Interviewer: The target is a GNAT family acetyltransferase from Bacteroidota.

Target sequence: MNNIIYKSCTLEKELVNILELQNENHYSSLSAGEIVSQGFLTCTHSLELLRNLNDVAPHIIATSNNKVIAYLLTMTATAERDLPFLKPMFNEFRKIAYKDKTISGYNYLIVGQVCIAKGFRGQGILEENYHLYKTLYRDKFDFAITEIATRNERSLKAHKRIGFKEIHRYFSPEGEEWSIVILDW

Starting binder: SKLSADDIDPERIKKLSPEKRKEAEEKILMLLHYAFKAPPNDDDEVMKEIDEKIQKILREILEIRN

Predicted starting complex, target first:
């Protein structure tokens, strides 16, 4: 029986574990090195960035044997300054009508990135992470929002099952199609 | 051979003409957007497509010259 603990990220070692898991599973190993002078490397100073995002709204994690094996990165609208590569998404938020105003007019919460460690997938961990996410944030934010590449059918299906609904699609400058999805608590 | 972001030389990017530097910077931002939102490295055909797209963007960045 797997003893998996679902919690907010509260410890520096948990931020380090998120970074380790991110590096193992994503192309986030893009180096912060000599590109710093370009003015778009804030995402690649990953530990400080993860800490700053966590201070605004704690990330959601799952742990096994005191190691982070899954996370939801949590971001607010203030992340646009630190993550300029997400500007295409934020530009869409300024255009999309939802109920009585544009998305940008709401106090929304962003799911920045989701990850489950290899070997832990298919066990309902994403669903449990989102259960805790809803519990912690539904009284503080109007809704949750994220984007999912439409080629990522597994993620689209999983998020629909959790209760996310697609409200818009757009093409980013590199030609990738994205589905913008909302979890209206 | 498989490229990575470590193959991008910031000093070379800095020495490009203003027009070429802007082009490279825009492609680097596109790479970062795609890489940040790419699904986890889970193997199979989806990851092959993701890898191919990242490799294509990296090659385009490295081919930008004065």
């Amino acid at each position: 029986m797997n003893n998996i603990i679902y919690k907010s990220c509260t410890l520096e070692k948990e931020l380090v574990n998120i970074l380790e898991l991110q590096n193992e599973n994503h192309y986030s190993s893009l180096s912060a090195g000599e590109i710093v002078s370009q003015g778009f490397l804030t995402c690649t100073h990953s530990l400080e960035l993860l800490r700053n995002l966590n201070d605004v709204a704690p990330h959601i994690i799952a742990t096994s044997n005191n190691k982070v094996i899954a996370y939801l990165l949590t971001m607010t609208a203030t992340a646009e300054r630190d993550l300029p590569f997400l500007k295409p998404m934020f530009n869409e938020f300024r255009k999309i009508a939802y109920k009585d105003k544009t998305i940008s007019g709401y106090n929304y919460l962003i799911v920045g990135q989701v990850c489950i460690a290899k070997g832990f997938r298919g066990q309902g961990i994403l669903e449990e992470n989102y259960h805790l996410y809803k519990t912690l944030y539904r009284d503080k934010f109007d809704f949750a929002i994220t984007e999912i590449a439409t080629r990522n059918e597994r993620s689209l299906k999983a998020h629909k099952r959790i209760g996310f609904k697609e409200i818009h699609r757009y093409f980013s400058p590199e030609g990738e199609e994205w589905s913008i999805v909302i979890l209206d608590w | 051979s498989k490229l990575s972001a470590d193959d991008i030389d910031p000093e070379r990017i800095k020495k490009l003409s203003p027009e070429k530097r802007k082009e490279a910077e825009e492609k680097i931002l596109m790479l970062l957007h795609y890489a940040f939102k790419a699904p986890p490295n889970d193997d199979d055909e989806v990851m092959k497509e993701i890898d191919e797209k990242i490799q294509k963007i990296l090659r385009e960045i490295l081919e930008i010259r004065n």

Designer: All structures and outcomes here are model predictions, untested by experiment.

Interviewer: Up, down, or flat: binding after the binder changes p.Ala5Trp/p.Phe36His/p.Ile50Glu?

Designer: Far down, by prediction. Originally, Ala5 grazes target Ser31, Ile50 rests on target Tyr27, and Phe36, in helix 2, nestles among target Leu73, Phe85 and Leu86. The variant cannot be placed reliably. Making hydrophobic contacts polar may hurt, but no change is isolated.

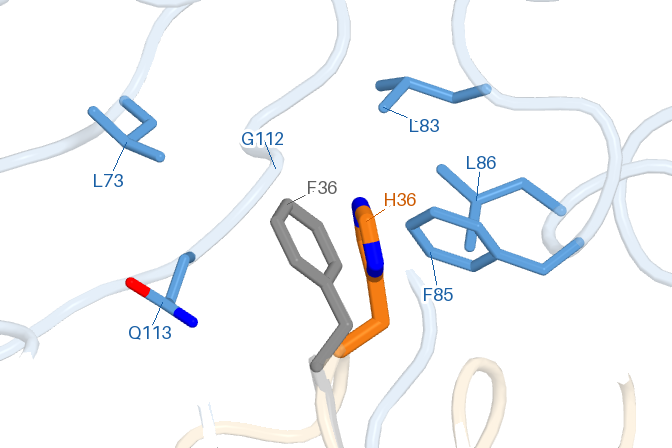
Binder p.Phe36His laid onto the earlier pose near target Leu73, Phe85 and Leu86, with the old side chain gray, the new orange and target residues blue. These views use one predicted model apiece and draw its polar contacts as dashes; the text counts only contacts that most of the models share.

Interviewer: Does binding get worse or better with p.Ala35Arg?

Designer: Worse, the model predicts. Alanine in helix 2 touches target Tyr27. Arginine also reaches target His26 and Ser28, but the binder shifts, and its Asp42 loses salt bridges to target Arg121 and Arg154. The spot may be too tight for a long side chain.

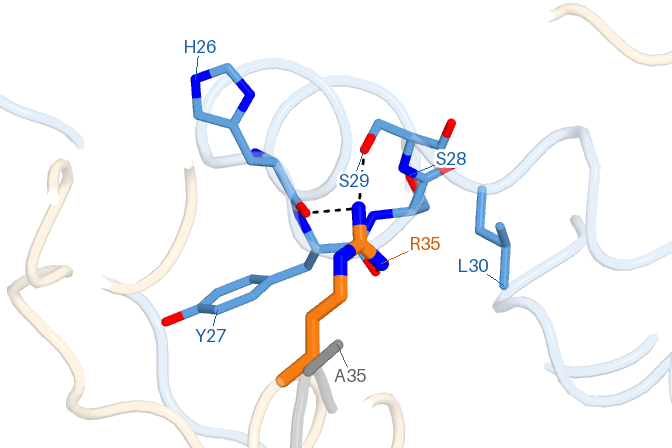
Binder p.Ala35Arg near target His26, Tyr27 and Ser28.

Interviewer: Is p.Lys2Arg/p.Tyr34Arg/p.Ala35Ser an upgrade?

Designer: No, a large predicted downgrade. Beforehand, Tyr34 lies against target Glu176, and Ala35 against target Tyr27, which Lys2 only brushes. No dependable pose emerges afterward, so contacts cannot explain the drop.

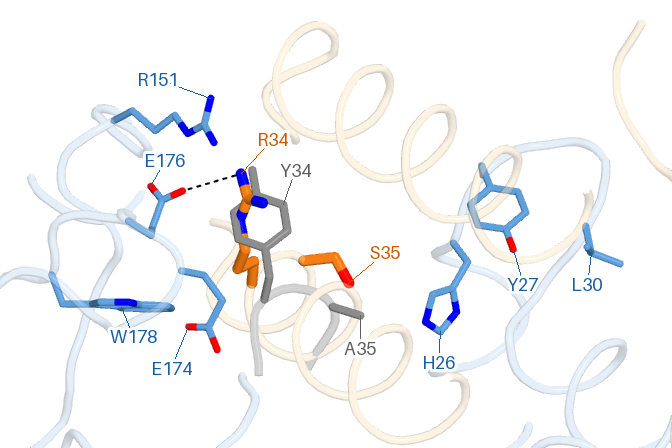
Binder p.Tyr34Arg/p.Ala35Ser near target Tyr27, Arg151 and Glu176.

Interviewer: Up, down, or flat after p.Ala5Leu/p.Val46Leu/p.Glu49Gln?

Designer: Up in the predictions, making this the running best. Leu5, in the opening loop, reaches target Leu30. In helix 3, Leu46 meets target Arg151 and Asn152, where valine had no lasting contact, and Gln49 replaces a salt bridge to target Arg151 with a hydrogen bond. The longer leucines plausibly bury more surface, though the changes share the credit.

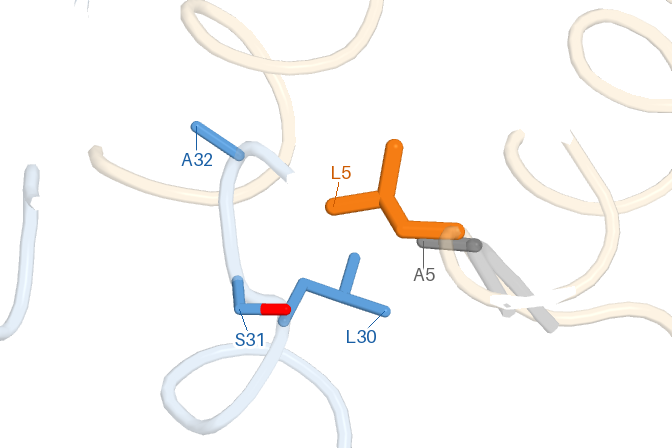
Binder p.Ala5Leu near target Leu30, Ser31 and Ala32.

Interviewer: Is binding worse or better with p.Pro10His/p.Phe36Tyr/p.Lys53Arg?

Designer: It is expected to be worse. His10, in helix 1, loses proline's contact with target Val36. Tyr36 stays against target Phe85 and Leu86 but gives up the backbone hydrogen bond to target Gln113, while Arg53 keeps the salt bridge to target Glu176. The added hydroxyl may suit the greasy pocket poorly, but it is not tried alone.

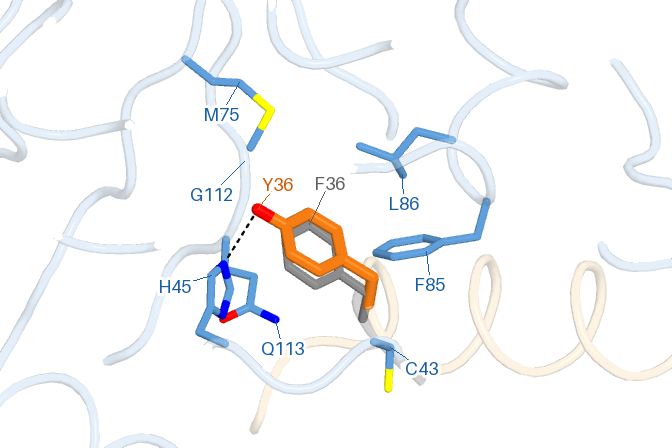
Binder p.Phe36Tyr near target Met75, Phe85 and Gln113.

Interviewer: Is p.His33Phe/p.Lys37Leu/p.Asp51Glu an upgrade?

Designer: No, a modelled downgrade. In helix 2, Phe33 packs more widely but cannot make histidine's hydrogen bond to target Glu147, and Leu37 keeps lysine's packing without its hydrogen bonds. In helix 3, Glu51 loses aspartate's hydrogen bond to target His26. Which loss matters is unresolved.

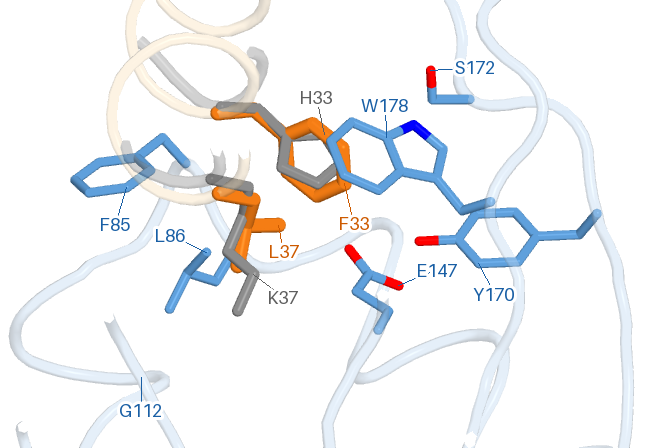
Binder p.His33Phe/p.Lys37Leu near target Leu86, Glu147 and Trp178.

Interviewer: Up, down, or flat: binding after p.Tyr34Glu/p.Phe36Gln?

Designer: Sharply down, as computed, and the binder moves. Glu34 gains a salt bridge to target Arg151 but puts negative charge beside target Glu176, where tyrosine rested. Gln36 loses the ring's contacts with target Leu73, Phe85 and Leu86. Repulsion and a vacated pocket could both contribute.

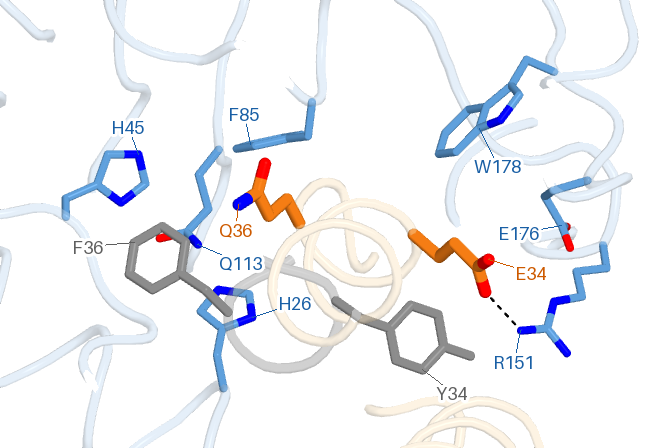
Binder p.Tyr34Glu/p.Phe36Gln near target Phe85, Arg151 and Glu176, with the old binder laid onto the new pose.

Interviewer: Does p.Met30Gln/p.Lys53His/p.Ile54Met make binding worse or better?

Designer: Most likely neither, the model says, so the running best stands. Gln30 keeps contact with target Glu174 but leaves neighboring Pro173. His53 forfeits the salt bridge to target Glu176 while removing a positive charge near target Arg151. Met54 holds target Leu30 and adds target Tyr27. Gains and losses may cancel.

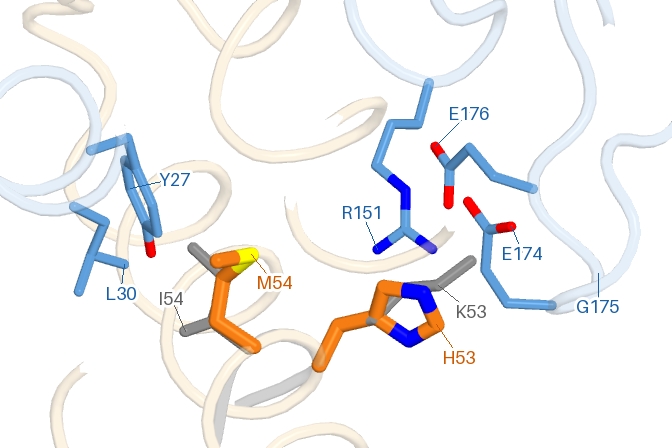
Binder p.Lys53His/p.Ile54Met near target Tyr27, Arg151 and Glu176.

Interviewer: Is p.Lys37Met an upgrade?

Designer: Yes, a predicted upgrade, and it carries forward. Lysine hydrogen-bonds to target Thr146 and the backbone of target Val111 and Gly112. Methionine drops those bonds, stays against target Leu86, Glu147 and Trp178, and packs against that glycine. Burying lysine's charge may cost more than its bonds repay. The earlier leucine also removed the charge, but its shape or its companion changes may have masked any benefit.

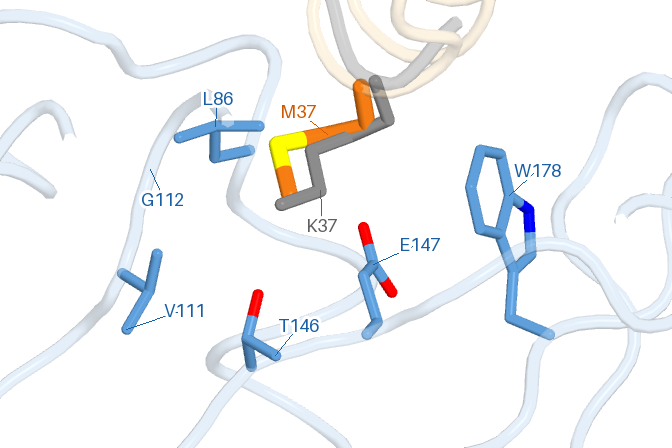
Binder p.Lys37Met near target Leu86, Gly112 and Trp178.

Interviewer: Up, down, or flat after p.Ile28Val/p.Met30Gln?

Designer: Up, by prediction, and both helix 2 changes join the running best. Val28 retains target Phe40 but releases target Ile35, while Gln30 touches target Pro173 and Glu174 as methionine did. Binder Leu29 gains contact with target Leu41, and binder Ala35 a backbone hydrogen bond to target His26. The helix may settle better, though neither change is isolated.

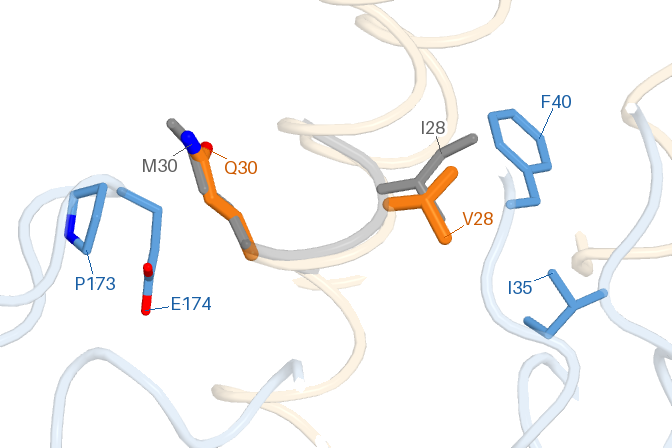
Binder p.Ile28Val/p.Met30Gln near target Phe40, Pro173 and Glu174.

Interviewer: Does binding get worse or better with p.Lys15Ser/p.Phe36Trp?

Designer: Neither, as modelled, so these are not kept. Position 15, in helix 1, makes no lasting contact either way. Trp36 preserves the backbone hydrogen bond to target Gln113 and reaches target Leu49 and Leu83, but leaves target Met75 and Gly112. The pocket seems to tolerate the larger ring without rewarding it.

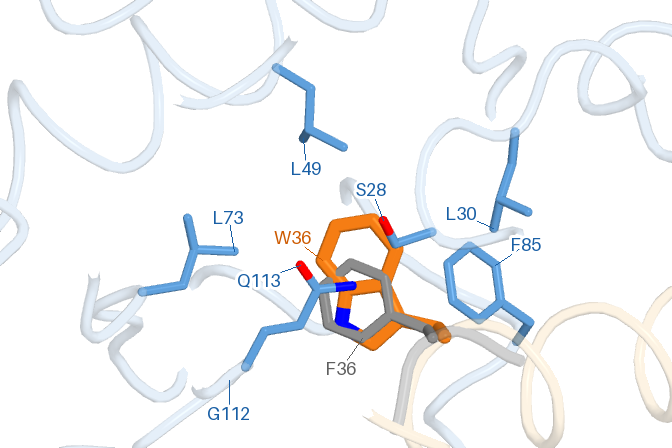
Binder p.Phe36Trp near target Leu49, Phe85 and Gln113.

Interviewer: Is p.Ala38Ser an upgrade?

Designer: No, a computed downgrade. Alanine, in the loop after helix 2, makes a backbone hydrogen bond to target His26. Serine loses it and merely skims the target, and binder Asn41 loses its backbone bond to target Arg121. Even an added hydroxyl may unsettle this loop.

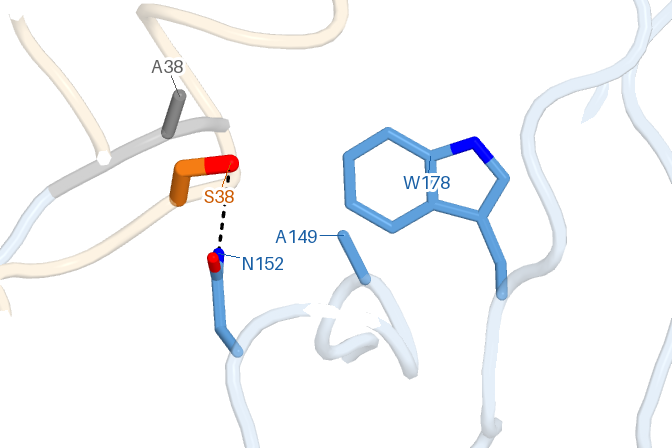
Binder p.Ala38Ser near target Ala149, Asn152 and Trp178.

Interviewer: Up, down, or flat: binding after p.Phe36Trp/p.Ala38Ser/p.Ile54Leu?

Designer: Down, the model predicts. Trp36 reaches target Leu49 and Leu53 but leaves target Leu86. Ser38 trades the bond to target His26 for one to target Asn152, and Leu54 meets target Tyr27. The binder shifts, detaching its Leu5 from target Ser29 and Leu30. Serine may contribute, given the previous round.

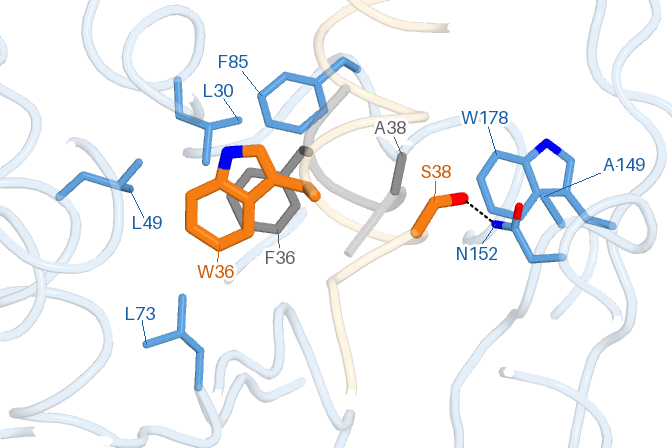
Binder p.Phe36Trp/p.Ala38Ser near target Leu49, Phe85 and Asn152.

Interviewer: Is binding worse or better with p.Ile54Leu alone?

Designer: Worse, by prediction. Isoleucine in helix 3 only grazes target Ser29, whereas leucine lies against target Tyr27. However, binder Ala35 and Ala38 lose backbone hydrogen bonds to target His26, as does binder Asn41 to target Arg121. The local gain apparently costs more elsewhere.

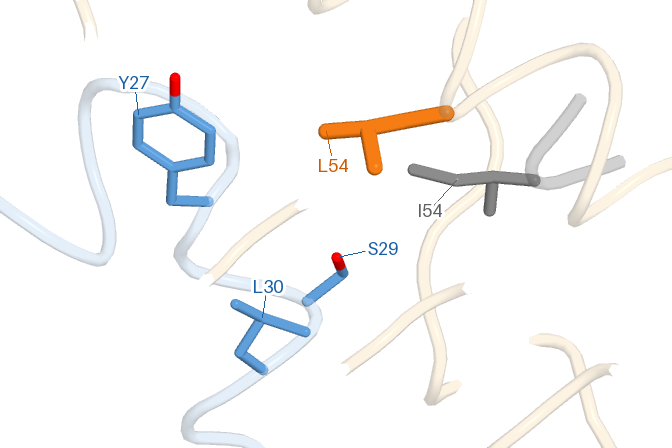
Binder p.Ile54Leu near target Tyr27, Ser29 and Leu30.

Interviewer: Is p.Asp43Phe/p.Ile54Leu an upgrade?

Designer: No, a large predicted downgrade. Loop residue Asp43 brushes target Arg154, and phenylalanine finds only glancing contact with target Asn25 and Tyr27. The binder repositions, with its Leu54 now on target Val36 and its Leu5 off target Ser29 and Leu30. Since leucine alone costs less, Phe43 probably adds to the harm.

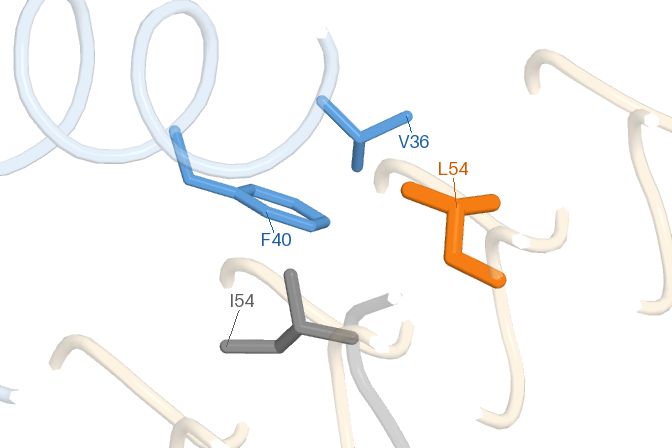
Binder p.Ile54Leu near target Val36 and Phe40, with the old binder laid onto the new pose.

Interviewer: Which design is best overall?

Designer: The one carrying p.Ala5Leu/p.Ile28Val/p.Met30Gln/p.Lys37Met/p.Val46Leu/p.Glu49Gln. It is predicted to be far better than the start, with a confidently modelled interface.

Final binder: SKLSLDDIDPERIKKLSPEKRKEAEEKVLQLLHYAFMAPPNDDDELMKQIDEKIQKILREILEIRN

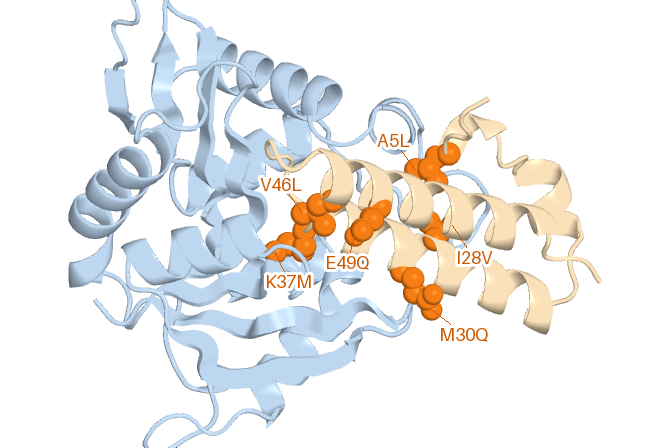
The final complex, with the target pale blue, the binder pale orange and changed side chains as orange spheres.

Interviewer: What does this target want from a binder?

Designer: The predictions favor an interface built around binder helix 2. Position 36 suits a large hydrophobic ring, phenylalanine or tryptophan, against target Leu73, Phe85 and Leu86. At 37, methionine beats lysine beside target Gly112 and Trp178. The best design also keeps its His33 bonded to target Glu147 and its Tyr34 against target Glu176, with small alanines at 35 and 38 whose backbones bond to target His26.

Around that core, the predictions favor binder Val28 and Gln30 as a pair. They also favor, as a group, binder Leu5 on target Leu30 with binder Leu46 and Gln49 at target Arg151.

They disfavor arginine at binder position 35, serine at 38 and leucine at 54, each of which alone breaks polar contacts elsewhere. Charged residues at 34, more polar ones at 36 and phenylalanine at 43 also look worth avoiding, although that evidence comes only from combined changes.